# Substitutions in a minibinder against a Cof-type HAD-IIB family hydrolase

The target was a bacterial Cof-type HAD-IIB family hydrolase.

Target sequence: MICCVKEYSIEEVMEEQYKMSVETRILFTDLDGTLLNDHKEVTSGNQAAIDEALACGHKIVVCTGRPLASARVCAAKAGLDKEGCYVICFNGGQIYDPYHEKTVYGKTFSKETAAKIIGEAMKRDLHIQSYSDTHILSARDTEELHRYAKINQLPYKVVECAADVVPEDPYKLIAITPAEQKEKNICFQKEVISQYAGEVHSFFSNDCYQEIVPEGISKGFAVRWFCDYLGIPIENSVAAGDAQNDVEMLKAAHVGAVMCNAFPGIAEYGNYVTEHDNNHDGVAEIIHKFILKDA

Starting binder: SDQEDFVDDYVRFRRENPELFSEDDFSNEGVYRFMRRYAAERFGPDSPEHQEFMRENGFLPSDDDDEDDRRRRRGRIMSLIEDRLLE

In silico complex, binder last:
Amino acid sequence: MICCVKEYSIEEVMEEQYKMSVETRILFTDLDGTLLNDHKEVTSGNQAAIDEALACGHKIVVCTGRPLASARVCAAKAGLDKEGCYVICFNGGQIYDPYHEKTVYGKTFSKETAAKIIGEAMKRDLHIQSYSDTHILSARDTEELHRYAKINQLPYKVVECAADVVPEDPYKLIAITPAEQKEKNICFQKEVISQYAGEVHSFFSNDCYQEIVPEGISKGFAVRWFCDYLGIPIENSVAAGDAQNDVEMLKAAHVGAVMCNAFPGIAEYGNYVTEHDNNHDGVAEIIHKFILKDA
Amino acid sequence: SDQEDFVDDYVRFRRENPELFSEDDFSNEGVYRFMRRYAAERFGPDSPEHQEFMRENGFLPSDDDDEDDRRRRRGRIMSLIEDRLLE
């Protein structure tokens, strides 16, 4: 009689238990409306939970639509410039390590394509601009530039030609019209931006502003890429968000935690809704439940 | 009006916190967050008046309107904010 032995190995069970006992977990959190309260501050409860997660070796990643300069300031004020903290900015286009002061990922589109887009905008008398690390860049000293810079409290430089607007491959361009000329910007999207499908796409953040970005960039892409980069399984990922630009992040992470204060319609894209809002330690709730696993 | 009071509150916040302000704060979602705060302080959180104020400004849906109607109402409040920021 031959005895048949079932071979699900002690090694496989122990490997799985070892992963669970020492696995690093990672939180991807938006700033505004999520980690930050309505006064742009991190609550003491959220800060305490973050500090505990970092002390356990977990990672905390800020994910924002902000450019690096603004995101860096906000991360620093929130105490998220420590070892184990990272910043995803430009809605997933750039990933920055503030502790080591280096960019670990960046996706741009070619400055040659950008210069062609800028040239087409100039032919149509359509304001278009780019960004350096510190300034708005524009080939024309337009009223749209002045209004944008004043509203957003950003410095700008007027440069001599279209090529100088994009001295490097850009993370984004913005085409701007006055509200009464919004059809010009819509036509620009349909007639010009569409020719570069596969390299860029665009969207309107309001009726006046068309944002032109690399194809494939999203917070969801950044979650998957960064987990792979750090060697953290996607099953160990948690996302926290409140807005439409968080939907890709919420879907990409294993736990998609939607803030109870989220913009209407966002909750359907996650698999958890917080009991506490951004003013009352909602991110701490997420950390204790899914990162520390002590609630 | 409550709209004008909200716009004053928004502009004051930005002037007091220039380094924290970003282009996201002038998006639909950004204005929603500030308006939600204003309405909670003015009317009490989750009160009928709070919800009606948010709805009147296009930030909550109702059975009687569509997205174009809401977009137009949001556009009006966004224009008021822009005008005040440019003063």

All structures and binding effects described here were computed, and none of the binders was made or measured.

## 1. Y32E

Binder Y32, in helix 2, lay against target F263 and P264. With glutamate there, the variant ranked far lower than the starting design, which remained the reference. No reliable binding pose emerged, probably because a short, charged side chain suited this nonpolar patch poorly.

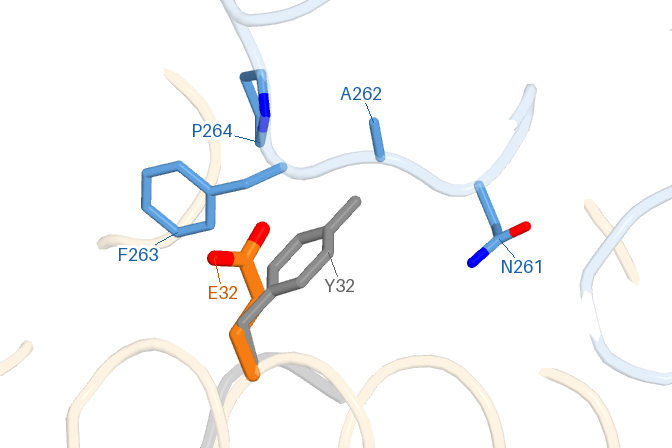
Y32E overlaid on the earlier pose near target F263 and P264, with the old side chain gray, the new one orange and target residues blue. These views use one predicted model apiece and draw its polar contacts as dashes; a bond that most other predictions lack is treated as absent in the text.

## 2. Y32M

Methionine replaced the same tyrosine beside target F263 and P264. Computed binding fell steeply, and the binder again could not be placed with confidence. Hydrophobicity alone was apparently insufficient, suggesting that the two target rings favored a flat aromatic partner.

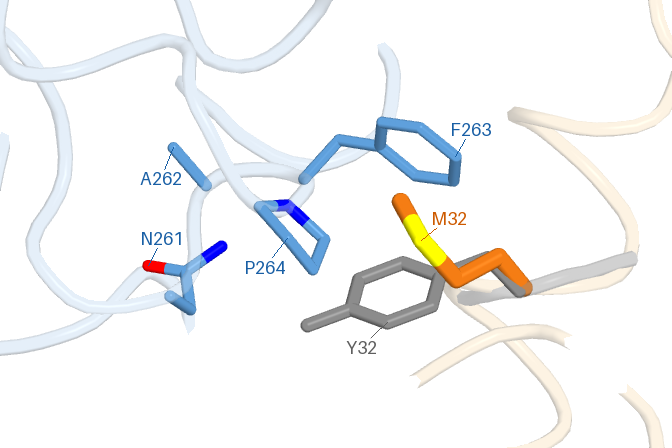
Y32M overlaid on the earlier pose, with target N261 through P264.

## 3. L20M

Binder loop residue L20 rested on target K40 and K77, and its backbone hydrogen-bonded to R66. The methionine variant was predicted to bind more weakly. M20 kept these contacts, reached target C74 and added a backbone hydrogen bond to K40, while binder R14 lost its packing against target I151. The more flexible side chain may have held the loop less firmly.

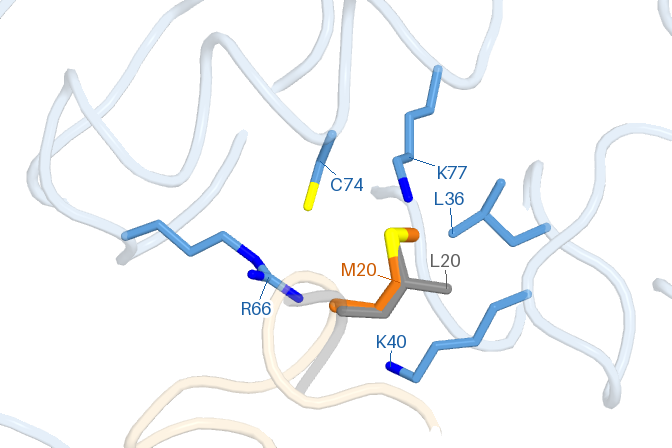
L20M among target K40, R66, C74 and K77.

## 4. D24H

Binder loop residue D24 only grazed target G65, R66 and N245. Histidine weakened the modelled interaction. H24 made marginal contact with target K172 and E211, and the binder lost packing at F13 and R14, along with the salt bridge from its E19 to target K77. These scattered losses suggested that the bulkier ring had shifted the loop.

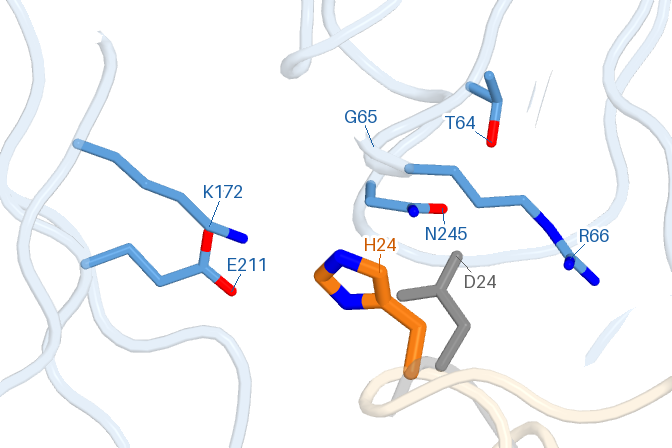
D24H with target G65, R66, K172, E211 and N245.

## 5. L20I

Isoleucine replaced the binder leucine that contacted target K40, R66 and K77. This variant ranked lower, leaving the starting design as the reference. I20 retained all those contacts and the binder gained others elsewhere, so contacts did not explain the decline. Together with L20M, the result pointed to a preference for leucine's shape.

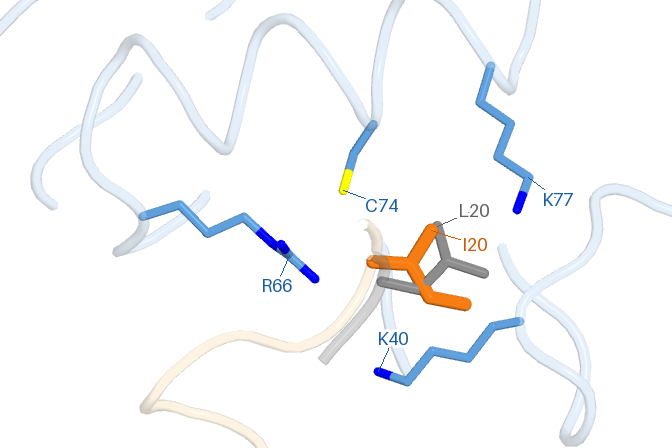
L20I beside target K40, R66, C74 and K77.

## 6. F26L

Binder loop residue F26 leaned on target I151. Computed binding went up with leucine, and the variant became the reference. L26 scarcely reached I151. Binder F34 gained contact with target K40, while binder R14 and L20 lost packing against target I151 and K77, respectively. The smaller side chain may have let the loop settle more favorably, although the contacts gave no clear explanation.

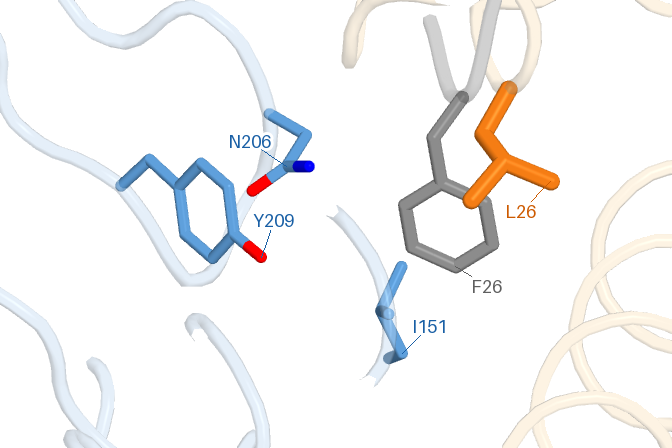
F26L near target I151, N206 and Y209.

## 7. E29A+M78Q+S79R+L86A

Binder E29, in helix 2, touched target A243 and F263. In binder helix 4, M78 and S79 had no stable target contacts, whereas L86 lay against target R147, K150 and I151 and formed a backbone hydrogen bond to K150. The combination was predicted to bind more tightly, and all four substitutions were carried forward.

Binder A29 only brushed its former partners, Q78 stayed off the interface, and R79 grazed target R147 and A179. A86 retained only target R147, binder E87 took over the bond to K150, and binder R14 lost its hydrogen bond to the target I151 backbone. No single substitution could be credited from this comparison.

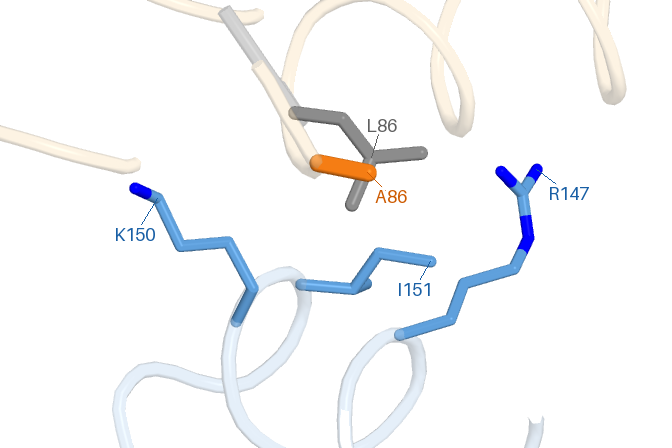
L86A facing target R147, K150 and I151.

## 8. E19G

Binder loop residue E19 contacted target V73 and formed a salt bridge with K77. Glycine made binding less likely, by the model, and was not kept. G19 had only faint contact with target V73 and C74. Losing the charge pair and loosening the loop probably outweighed the hydrogen bonds gained by binder R14 and E23.

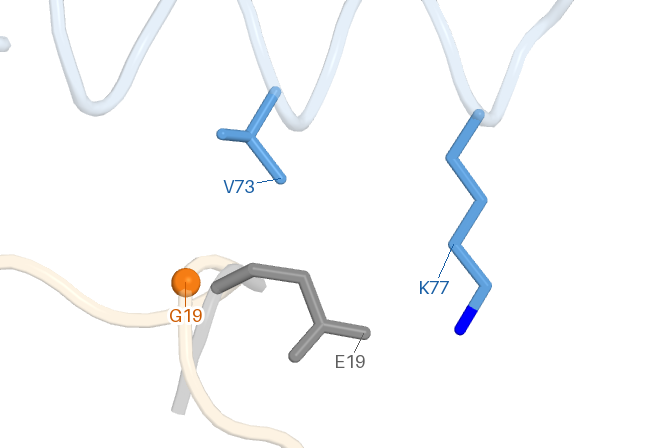
E19G next to target V73 and K77.

## 9. V11A+F13M+A29E+A86L

In binder helix 1, V11 had no lasting target contact and F13 rested on target H39. Binder A29 skimmed target A243 and F263, and binder A86 touched target R147. The variant ranked below the reference and was dropped.

Binder E29 and L86 recovered their earlier contacts, and A11 remained clear of the target. M13 lost target H39 and barely reached D38. Removal of the aromatic ring was one plausible cause, but the effects could not be separated.

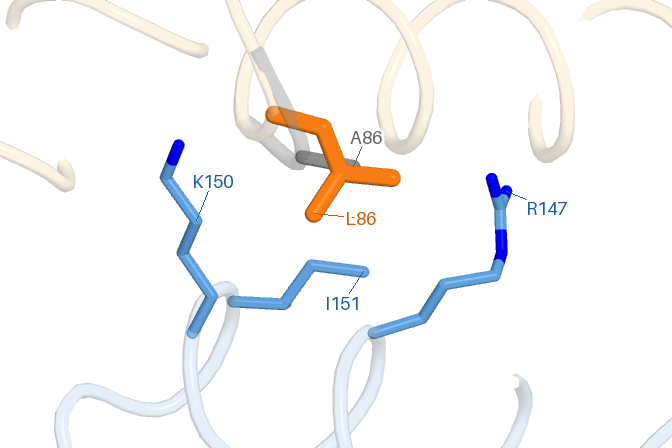
A86L, one of four joint substitutions, with target R147, K150 and I151.

## 10. A86L

Binder A86, which touched only target R147, was changed back to leucine on its own. The modelled interaction grew stronger, making this the new reference. L86 again spanned target R147, K150 and I151, and its backbone replaced that of binder E87 in bonding to K150. Binder R14 regained its bond to the I151 backbone, although binder D83 lost a salt bridge with R147.

Leucine probably covered I151 and the nonpolar stems of the two basic residues better than alanine. By inference, the gain in variant 7 and the loss in variant 9 both came from substitutions outside position 86.

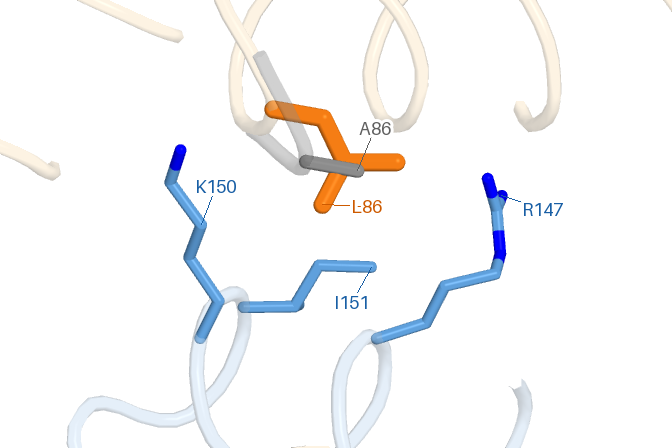
A86L alone, with target R147, K150 and I151.

## 11. G75I

Binder G75, in helix 4, made no consistent contact with the target. Isoleucine left computed binding about the same and was not adopted. I75 only grazed target D207, presumably burying too little surface to matter.

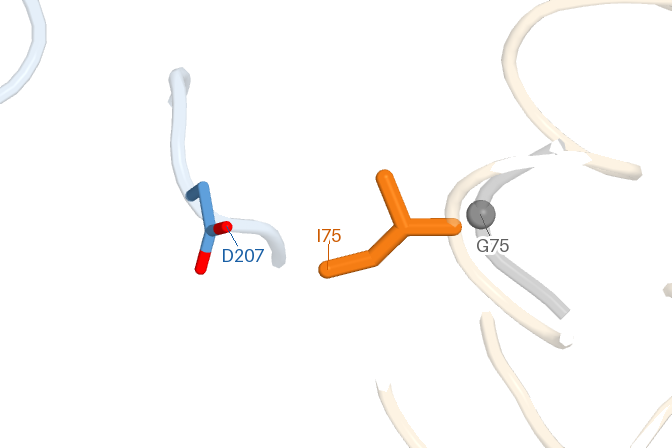
G75I near target D207.

## 12. R14E+E23Q+F59Y+E87V

Binder R14 hydrogen-bonded to the target I151 backbone. Binder E23 hydrogen-bonded to target Y148 and lay against Y148 and Y209, close to the like-charged E211. Binder F59 rested on target F263, and binder E87 brushed target K150. The variant was predicted to bind more weakly, so the reference stood.

Q23 removed the charge repulsion and added hydrogen bonds to target E211 and N152, while Y59 kept F263. However, E14 lost the bond to I151, V87 had no stable contact, and binder F21, S22 and L86 each lost some packing. These losses may have masked a local benefit from Q23, but no substitution was isolated.

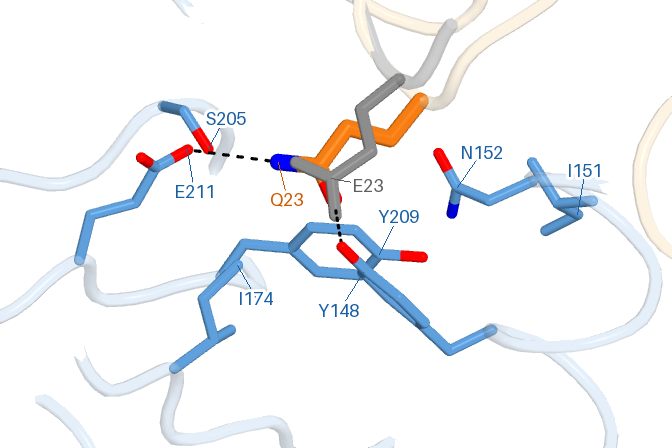
E23Q among target Y148, N152, Y209 and E211.

## 13. F13L

Binder F13 lay across target H39 and K40. With leucine, computed binding went down, and phenylalanine was retained. L13 held neither contact. As with methionine in variant 9, the aliphatic side chain seemed to lack the broad face needed here.

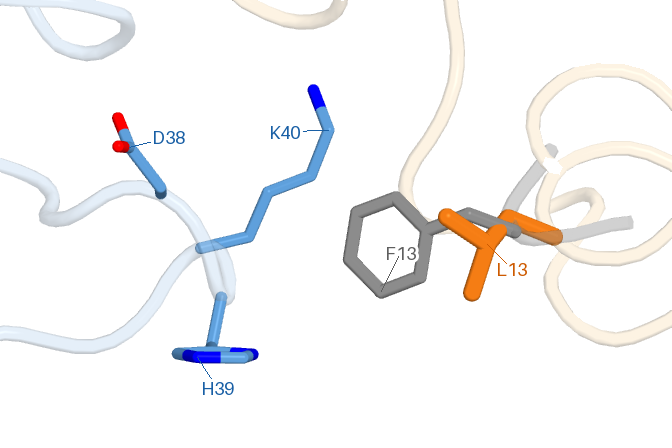
F13L beside target D38, H39 and K40.

## 14. N28S

Binder N28, in helix 2, contacted target F263. The serine variant ranked about level with the reference, which was kept. S28 maintained the contact, suggesting that either small polar residue sufficed.

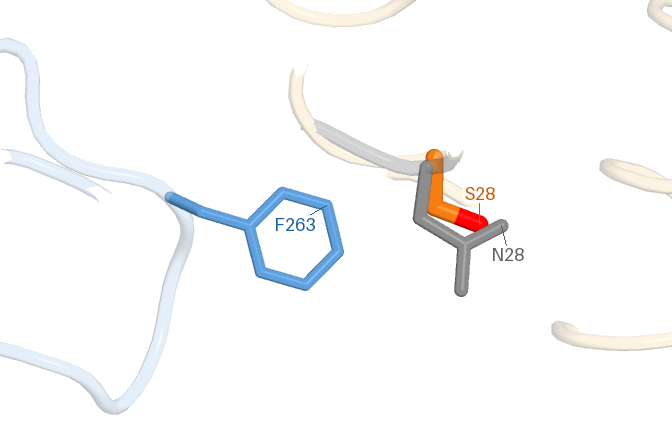
N28S against target F263.

## Final design and target preferences

The best design was variant 10, which carried F26L+E29A+M78Q+S79R. It ranked far higher than the starting design, and its interface was predicted with confidence.

Final binder: SDQEDFVDDYVRFRRENPELFSEDDLSNAGVYRFMRRYAAERFGPDSPEHQEFMRENGFLPSDDDDEDDRRRRRGRIQRLIEDRLLE

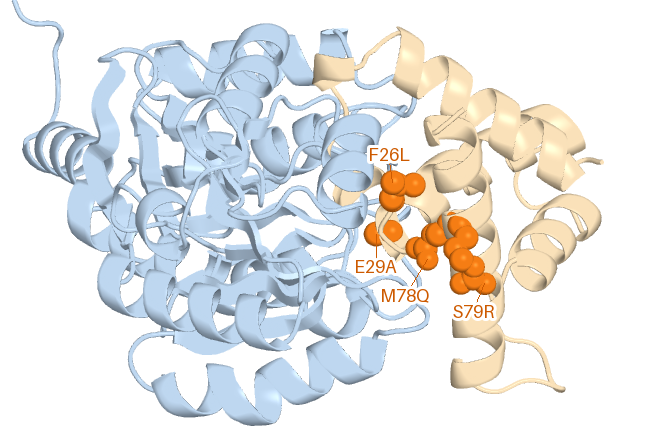
The final complex, with the target pale blue, the binder pale orange and side chains that differ from the start as orange spheres.

The predictions favored aromatic residues at two binder positions: Y32 against target F263 and P264, and F13 against target H39 and K40. They favored leucine at binder position 20, beside target K40 and K77, and at 86, across target R147, K150 and I151. An acidic residue at binder position 19 suited target K77. Binder R33 and R36 also formed salt bridges with target D242 and D38, respectively, but were never varied.

Elsewhere in the binder, leucine was preferred to phenylalanine at 26, A29, Q78 and R79 were supported only as a group, and positions 28 and 75 tolerated the substitutions tried. The predictions argued against histidine at 24, glycine at 19, replacing the leucines at 20 and 86, and removing the aromatic ring at 13 or, above all, at 32.